# A minibinder for a helix-turn-helix protein from the PVC group

A leucine with both its side chain and its backbone within a binder's reach is the most distinctive feature of this site. The target is a helix-turn-helix protein from the PVC group, possibly one domain of a larger chain, and the binder is a 64-residue minibinder.

Target sequence: MPPAAPKFDFSVLRTLRDQHELTLAALSEASGVSVGVISKLERNQQSAELDTLYRLARAFGLSATDLLALCESELVHRTAEKTYRSGDFKFRQVKYANVVAHLGSAPAGAKVNRPEIHHDDTEVCWVTSGRLRVTLPHETVELGEGESIQFDAIQQHAYESLADSEFVILHLRKDKRY

Starting binder: MSPEEFEEFMRRLFRASSRARRRSLEELSELFGLSEEELRAAADVIMGFFYRVFQAIEEWYRRQ

Modelled complex:
């Protein structure tokens, strides 16, 4: 089965116009698109021509692909969590195309093996209880409850739990929009 | 390629793509007698195809 086709919702044009404090007439003048066409698009009563979208995007100071991204009505995505261990670290993972999230726990003294280098990812670690030590090539950081760190996952890194700890780890793809 | 040259290329590409999508939908309707629901679905699929192409081209340019 092919993946579901994206759907486009042009009501976002009204939101953008309101944010820029423009009337329909002002947007029409700036874009060269008639008031009638803009009005119908904002109500999803007319299919958008790609050339029309290009002109409207320029009037908002956006690239046409950015405007299309804002109009894209994404399907809701769901996944089941998977659980796994790495040494004494326990993880509950959900994985999507652009983000992997882990809910993690570890007892005091636990260390996790060095993760693979991830050239396309940024990583966030946020400690919700306890204390973690994060070792990076050029520094070591300790995080207590409520503290977080963000780093480029191209760097090899390791986690050590300094107390019984709970934490969130996110891997975010740098160049992918969901 | 200069930013101005890339912008003009993208403008021309959007215009050509707009005509191609319209033509394709007209031909699909003639050949297959699609319902309005089926034509709307086809229009969304074709829009999505061009959108992904445009995203790839812009990503390539940003990496230059």

All structures and binding effects described here are computed predictions, not laboratory measurements.

In the starting model that leucine, target Leu50, lies against Phe14 and Ser18 of binder helix 1 and Met47, Phe50 and Phe54 of helix 2. Target Phe8, Tyr54 and Leu68 extend the nonpolar surface. Every mutation is made in the binder, and each design is built on and compared with the baseline, the best design up to that point.

## Helix 1 against target Leu50

The first design combines F14W and R21T. Phe14 rests on target Leu50, Tyr54, Ala64 and Leu68, while Arg21 hydrogen-bonds to target Ser47 and the backbone of Ala48. The pair is predicted to stabilize the complex and becomes the baseline. Trp14 keeps the phenylalanine's partners and adds target Thr65, whereas Thr21 gives up the arginine's bonds and only grazes Leu50. Among other adjustments, binder Arg40 now bonds to the backbone of target Phe8. The larger ring may cover the nonpolar patch better, but the two mutations cannot be credited separately.

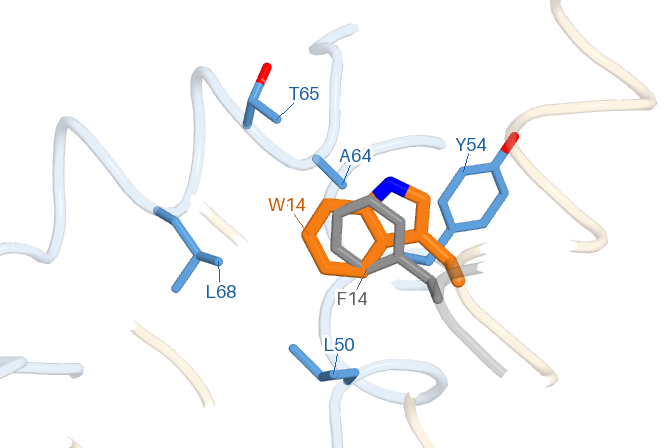
F14W, with the old side chain in gray, the new one in orange, and target Leu50, Tyr54, Ala64, Thr65 and Leu68 in blue. In every panel, a dashed line is a polar contact in that particular model; the text follows the consensus of the predictions, so the two can differ.

S18L replaces a serine that lies against target Leu50 and Asp51 and hydrogen-bonds to their backbone. The predicted effect is strongly negative, and the binder can no longer be placed reliably. A leucine side chain cannot make those bonds and is probably too bulky so near the target's main chain.

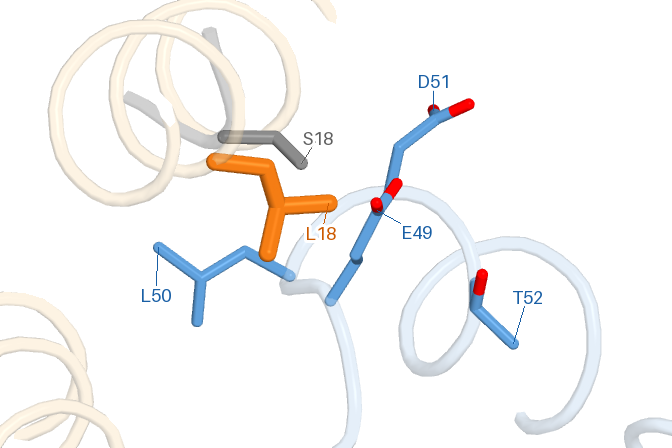
S18L laid onto the earlier design's pose, beside target Glu49, Leu50, Asp51 and Thr52.

Next door, S17D changes a serine that only brushes target Leu50. The modelled interface deteriorates sharply, leaving no dependable pose to inspect. A larger, charged group may be hard to accommodate beside that nonpolar side chain.

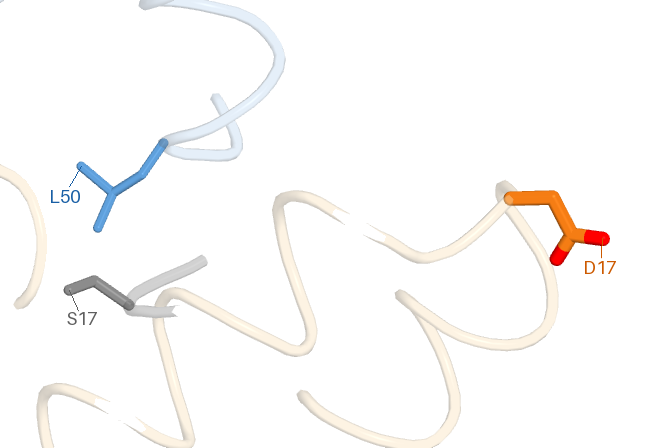
S17D superimposed on the earlier pose, with target Leu50.

## Helix 2 along target Thr65 to Glu72

Y51L replaces a tyrosine in contact with target Phe8, Thr65, Leu68 and Ala69. The mutation is expected to enhance affinity greatly and is carried forward. Leu51 retains all of these partners but Thr65, which binder Phe54 now reaches. Binder Asp44 also meets target Lys7, although Met47 and Arg40 of the binder lose some contact. A compact hydrophobic side chain plausibly lets the helix seat better than the long, hydroxyl-tipped ring does.

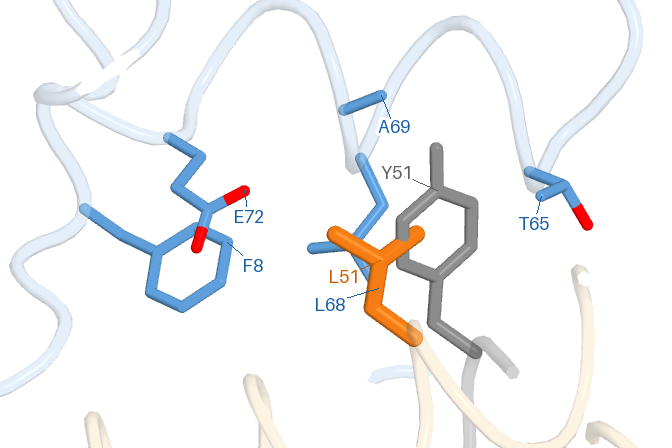
Y51L among target Phe8, Thr65, Leu68, Ala69 and Glu72.

R52N and E58L come together. Arg52 forms a salt bridge with target Glu72, and Glu58 leans on and hydrogen-bonds to target Thr65. This design is predicted to be highly deleterious and yields no trustworthy placement. Asparagine lacks the charge for the bridge and leucine cannot form the hydrogen bond, so either loss could contribute.

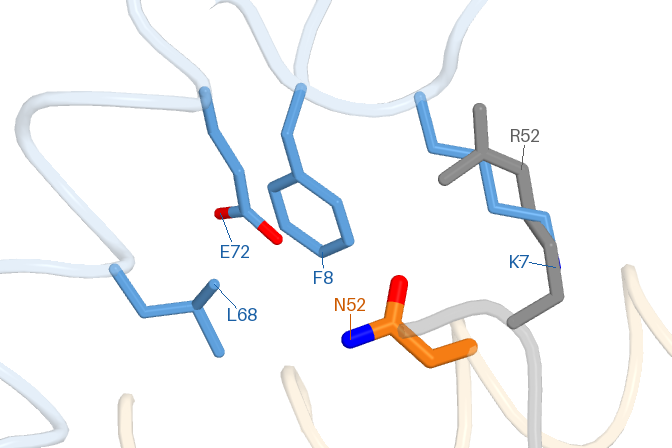
R52N with target Lys7, Phe8, Leu68 and Glu72.

## Helix 1 along target Ala48 to Tyr54

S17I with S18G alters both serines, the first at the fringe of target Leu50 and the second bonded to the backbone of Leu50 and Asp51. The combination is predicted to destabilize the complex severely. Ile17 settles against Leu50, but Gly18 hardly reaches it and makes none of the serine's bonds. Binder Phe50 also loses Leu50. The missing bonds are a likely cost, and glycine may loosen the helix as well.

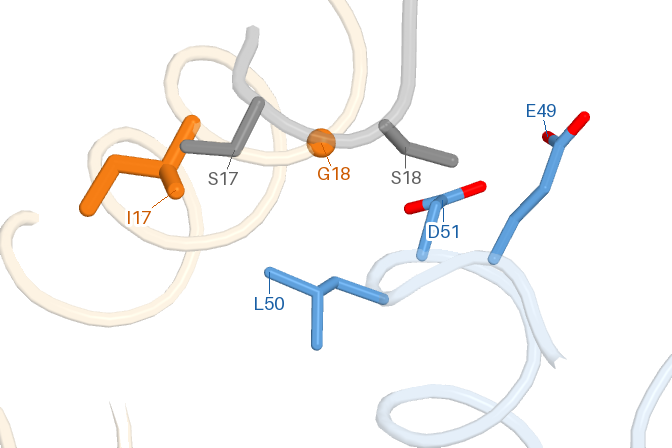
S17I and S18G beside target Glu49, Leu50 and Asp51.

S17I alone changes just the serine that skims target Leu50. The predicted effect is negative, though less so than for the pair. Ile17 again gains Leu50 while binder Phe50 loses it, suggesting that added bulk here displaces useful packing. The comparison also implies that S18G carries a penalty of its own.

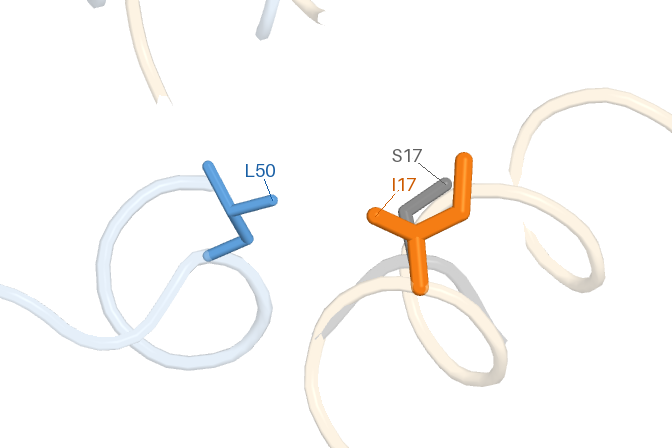
S17I next to target Leu50.

R11E reverses the charge of a residue lying against target Tyr54. It is predicted to be neutral, and the baseline keeps arginine. Glu11 touches the same ring, so this contact probably depends more on the side chain's carbon stem than on its charge.

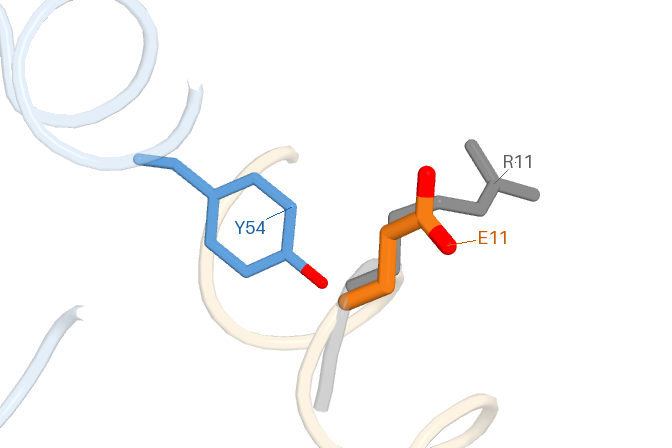
R11E against target Tyr54.

Another design pairs W14F with S18N. Trp14 spans target Leu50, Tyr54, Ala64, Thr65 and Leu68, and Ser18 holds the backbone of Leu50 and Asp51. The modelled interface deteriorates. Asn18 preserves the backbone bonds, while Phe14 falls short of Thr65 and Leu68, the latter now met by binder Met47 and Phe54. The smaller ring or a tighter fit at position 18 could be responsible.

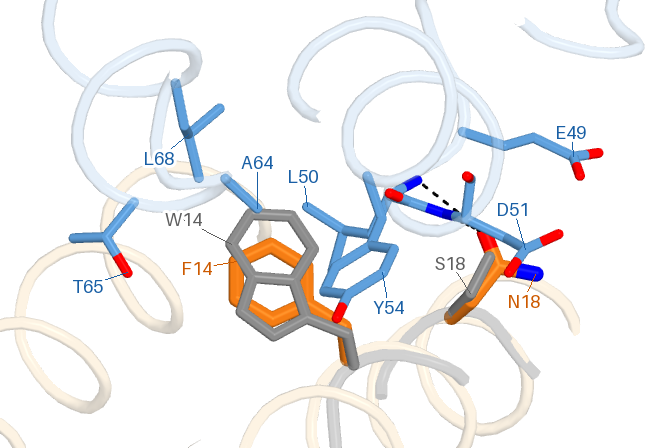
W14F and S18N with target residues including Leu50, Asp51, Tyr54, Thr65 and Leu68.

T21Q replaces a threonine in marginal contact with target Leu50. It is predicted to be beneficial and joins the baseline. Gln21 lies against Leu50 and hydrogen-bonds to the backbone of target Ala48 and Leu50. Binder Arg40 gains a bond to target Ser47, and binder Met47 regains target Ala48 and Leu53. Glutamine appears to have the reach that threonine lacks for these main-chain groups.

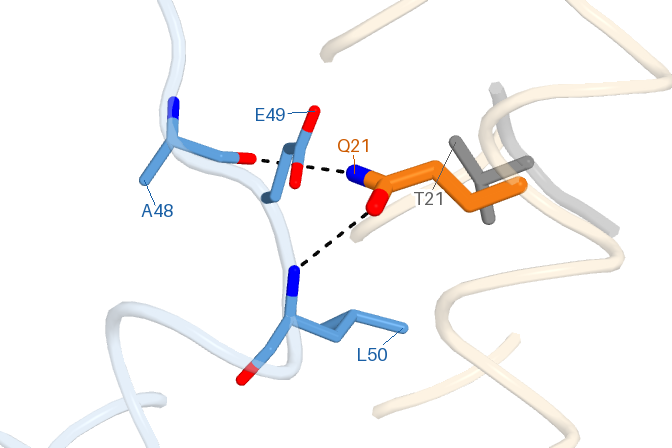
T21Q alongside target Ala48, Glu49 and Leu50.

## The surface around target Leu68, Glu72 and Phe8

R52I removes the arginine that pairs with target Glu72. The mutation is expected to reduce affinity. Ile52 finds no lasting partner, and binder Arg40 loses its bond to target Ser47. The salt bridge therefore seems useful, consistent with the design containing R52N.

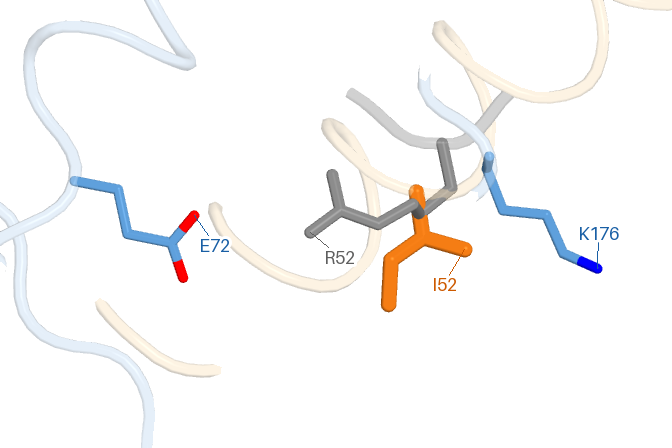
R52I with target Glu72 and Lys176.

W14N puts a small amide in place of the ring that covers target Leu50, Tyr54, Ala64, Thr65 and Leu68. It is predicted to destabilize the complex. Asn14 retains only Tyr54, and binder Phe54 parts from Leu50. Lost hydrophobic coverage is the likely cause.

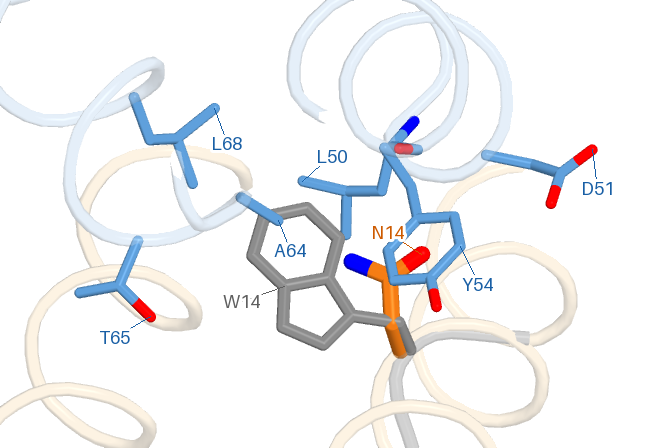
W14N facing target Leu50, Asp51, Tyr54, Ala64, Thr65 and Leu68.

L51N changes the leucine that now nestles among target Phe8, Leu68, Ala69 and Glu72. The modelled interface deteriorates greatly. Asn51 makes no persistent contact and the binder shifts, with its Trp14, Arg40 and Met47 each losing an interaction. Since asparagine is close to leucine in size, its polarity is probably what this largely nonpolar surface rejects.

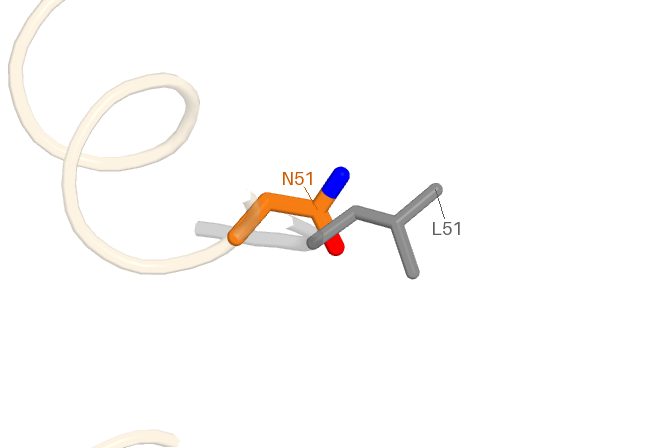
L51N with the old binder laid onto the new pose and no target residue near enough to draw.

L51N then appears with E58Y, changing both that leucine and the glutamate bonded to target Thr65. The predicted effect is again strongly negative, this time without a reliable pose. L51N alone could account for a large loss, so the role of Tyr58 remains unclear.

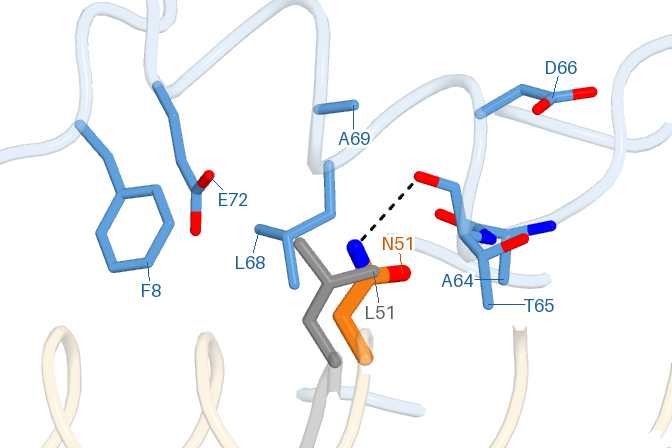
L51N with target residues including Phe8, Thr65, Leu68, Ala69 and Glu72.

G48W adds a large ring where glycine scarcely meets target Phe8. Predicted affinity is essentially unchanged, and the mutation is not retained. Trp48 lies on target Pro6 and Phe8, and binder Val45 also reaches Pro6. Meanwhile binder Arg40 loses target Ser47 and binder Phe54 loses target Leu68, so gains and losses may cancel.

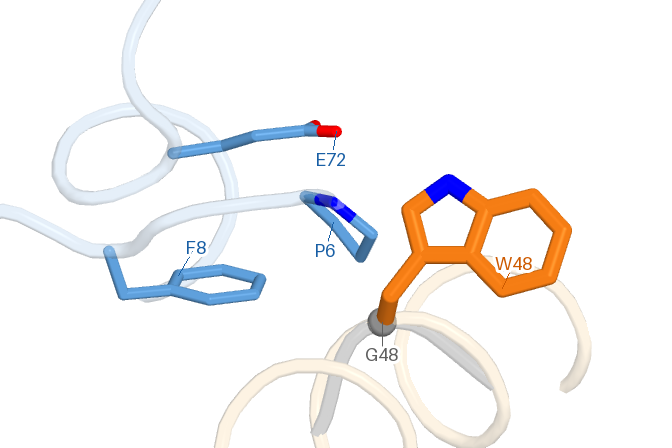
G48W near target Pro6, Phe8 and Glu72, with the old binder laid onto the new pose.

## Contacts along target Ser47 to Tyr54

R40V replaces the arginine that hydrogen-bonds to target Ser47 and the backbone of Phe8. It is predicted to be severely deleterious, and the binder's position becomes uncertain. Arginine's long polar side chain seems to tie together separate loops of the target, which a short, nonpolar valine cannot do.

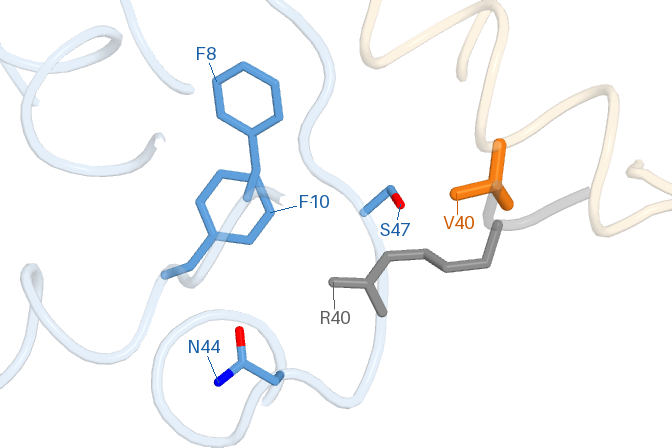
R40V laid onto the earlier pose, with target Phe8, Phe10, Asn44 and Ser47.

R15N changes an arginine that forms a salt bridge with target Asp51. The predicted effect is neutral, and the baseline stands. Asn15 makes only glancing contact with Asp51. The bridge may contribute little overall, as is common when water competes for the charges.

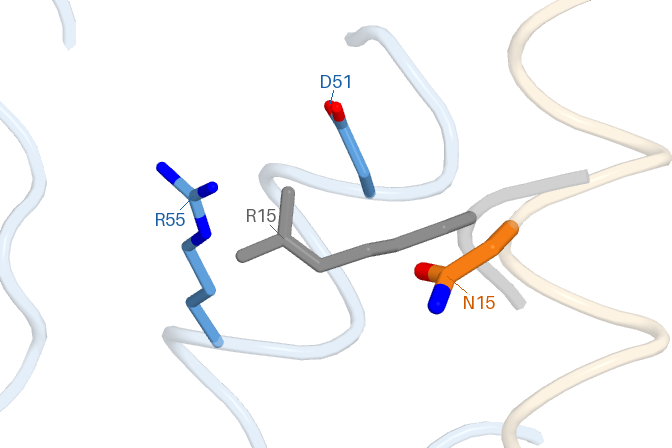
R15N near target Asp51 and Arg55.

R11E is also combined with F54M. Arg11 rests on target Tyr54, and binder Phe54 on target Leu50, Thr65 and Leu68. This design is expected to reduce affinity. Glu11 keeps its contact, but Met54 touches only Thr65. Because R11E alone is predicted to be neutral, the loss probably comes from F54M, whose flexible chain does not span the target leucines as the ring does.

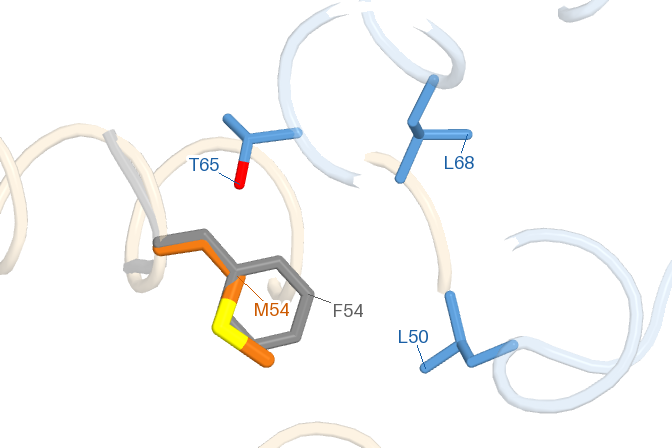
F54M with target Leu50, Thr65 and Leu68.

## The whole interface

The best design carries F14W, Y51L and R21Q, the last reached by way of threonine. Its modelled interface is greatly improved over the start and is predicted with confidence.

Final binder: MSPEEFEEFMRRLWRASSRAQRRSLEELSELFGLSEEELRAAADVIMGFFLRVFQAIEEWYRRQ

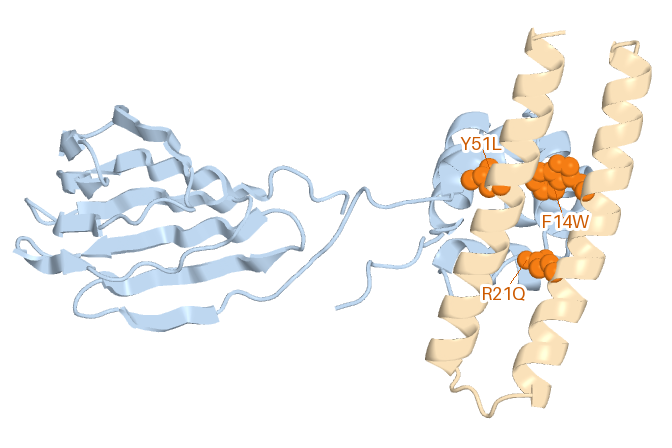
The final complex, with the target in pale blue, the binder in pale orange and the side chains that differ from the start as orange spheres.

The predictions favor a hydrophobic core over target Phe8, Leu50 and Leu68. On the binder, that means a broad ring such as tryptophan at 14, phenylalanine rather than methionine at 54, and leucine rather than tyrosine or asparagine at 51. Binder Met47 and Phe50 complete this core, although neither is varied.

Around the core, the models favor polar side chains that reach the target's backbone: a small serine at 18, glutamine at 21 and arginine at 40. They also favor Arg52 opposite target Glu72. Binder Glu58 bonds to target Thr65, but its contribution is never isolated. Positions 11, 15 and 48 tolerate the replacements tried, without predicted gain.

The changes to avoid, by these predictions, are added bulk or negative charge at 17, leucine or glycine at 18, a small polar residue at 14 or 51, and a branched nonpolar residue in place of Arg40 or Arg52.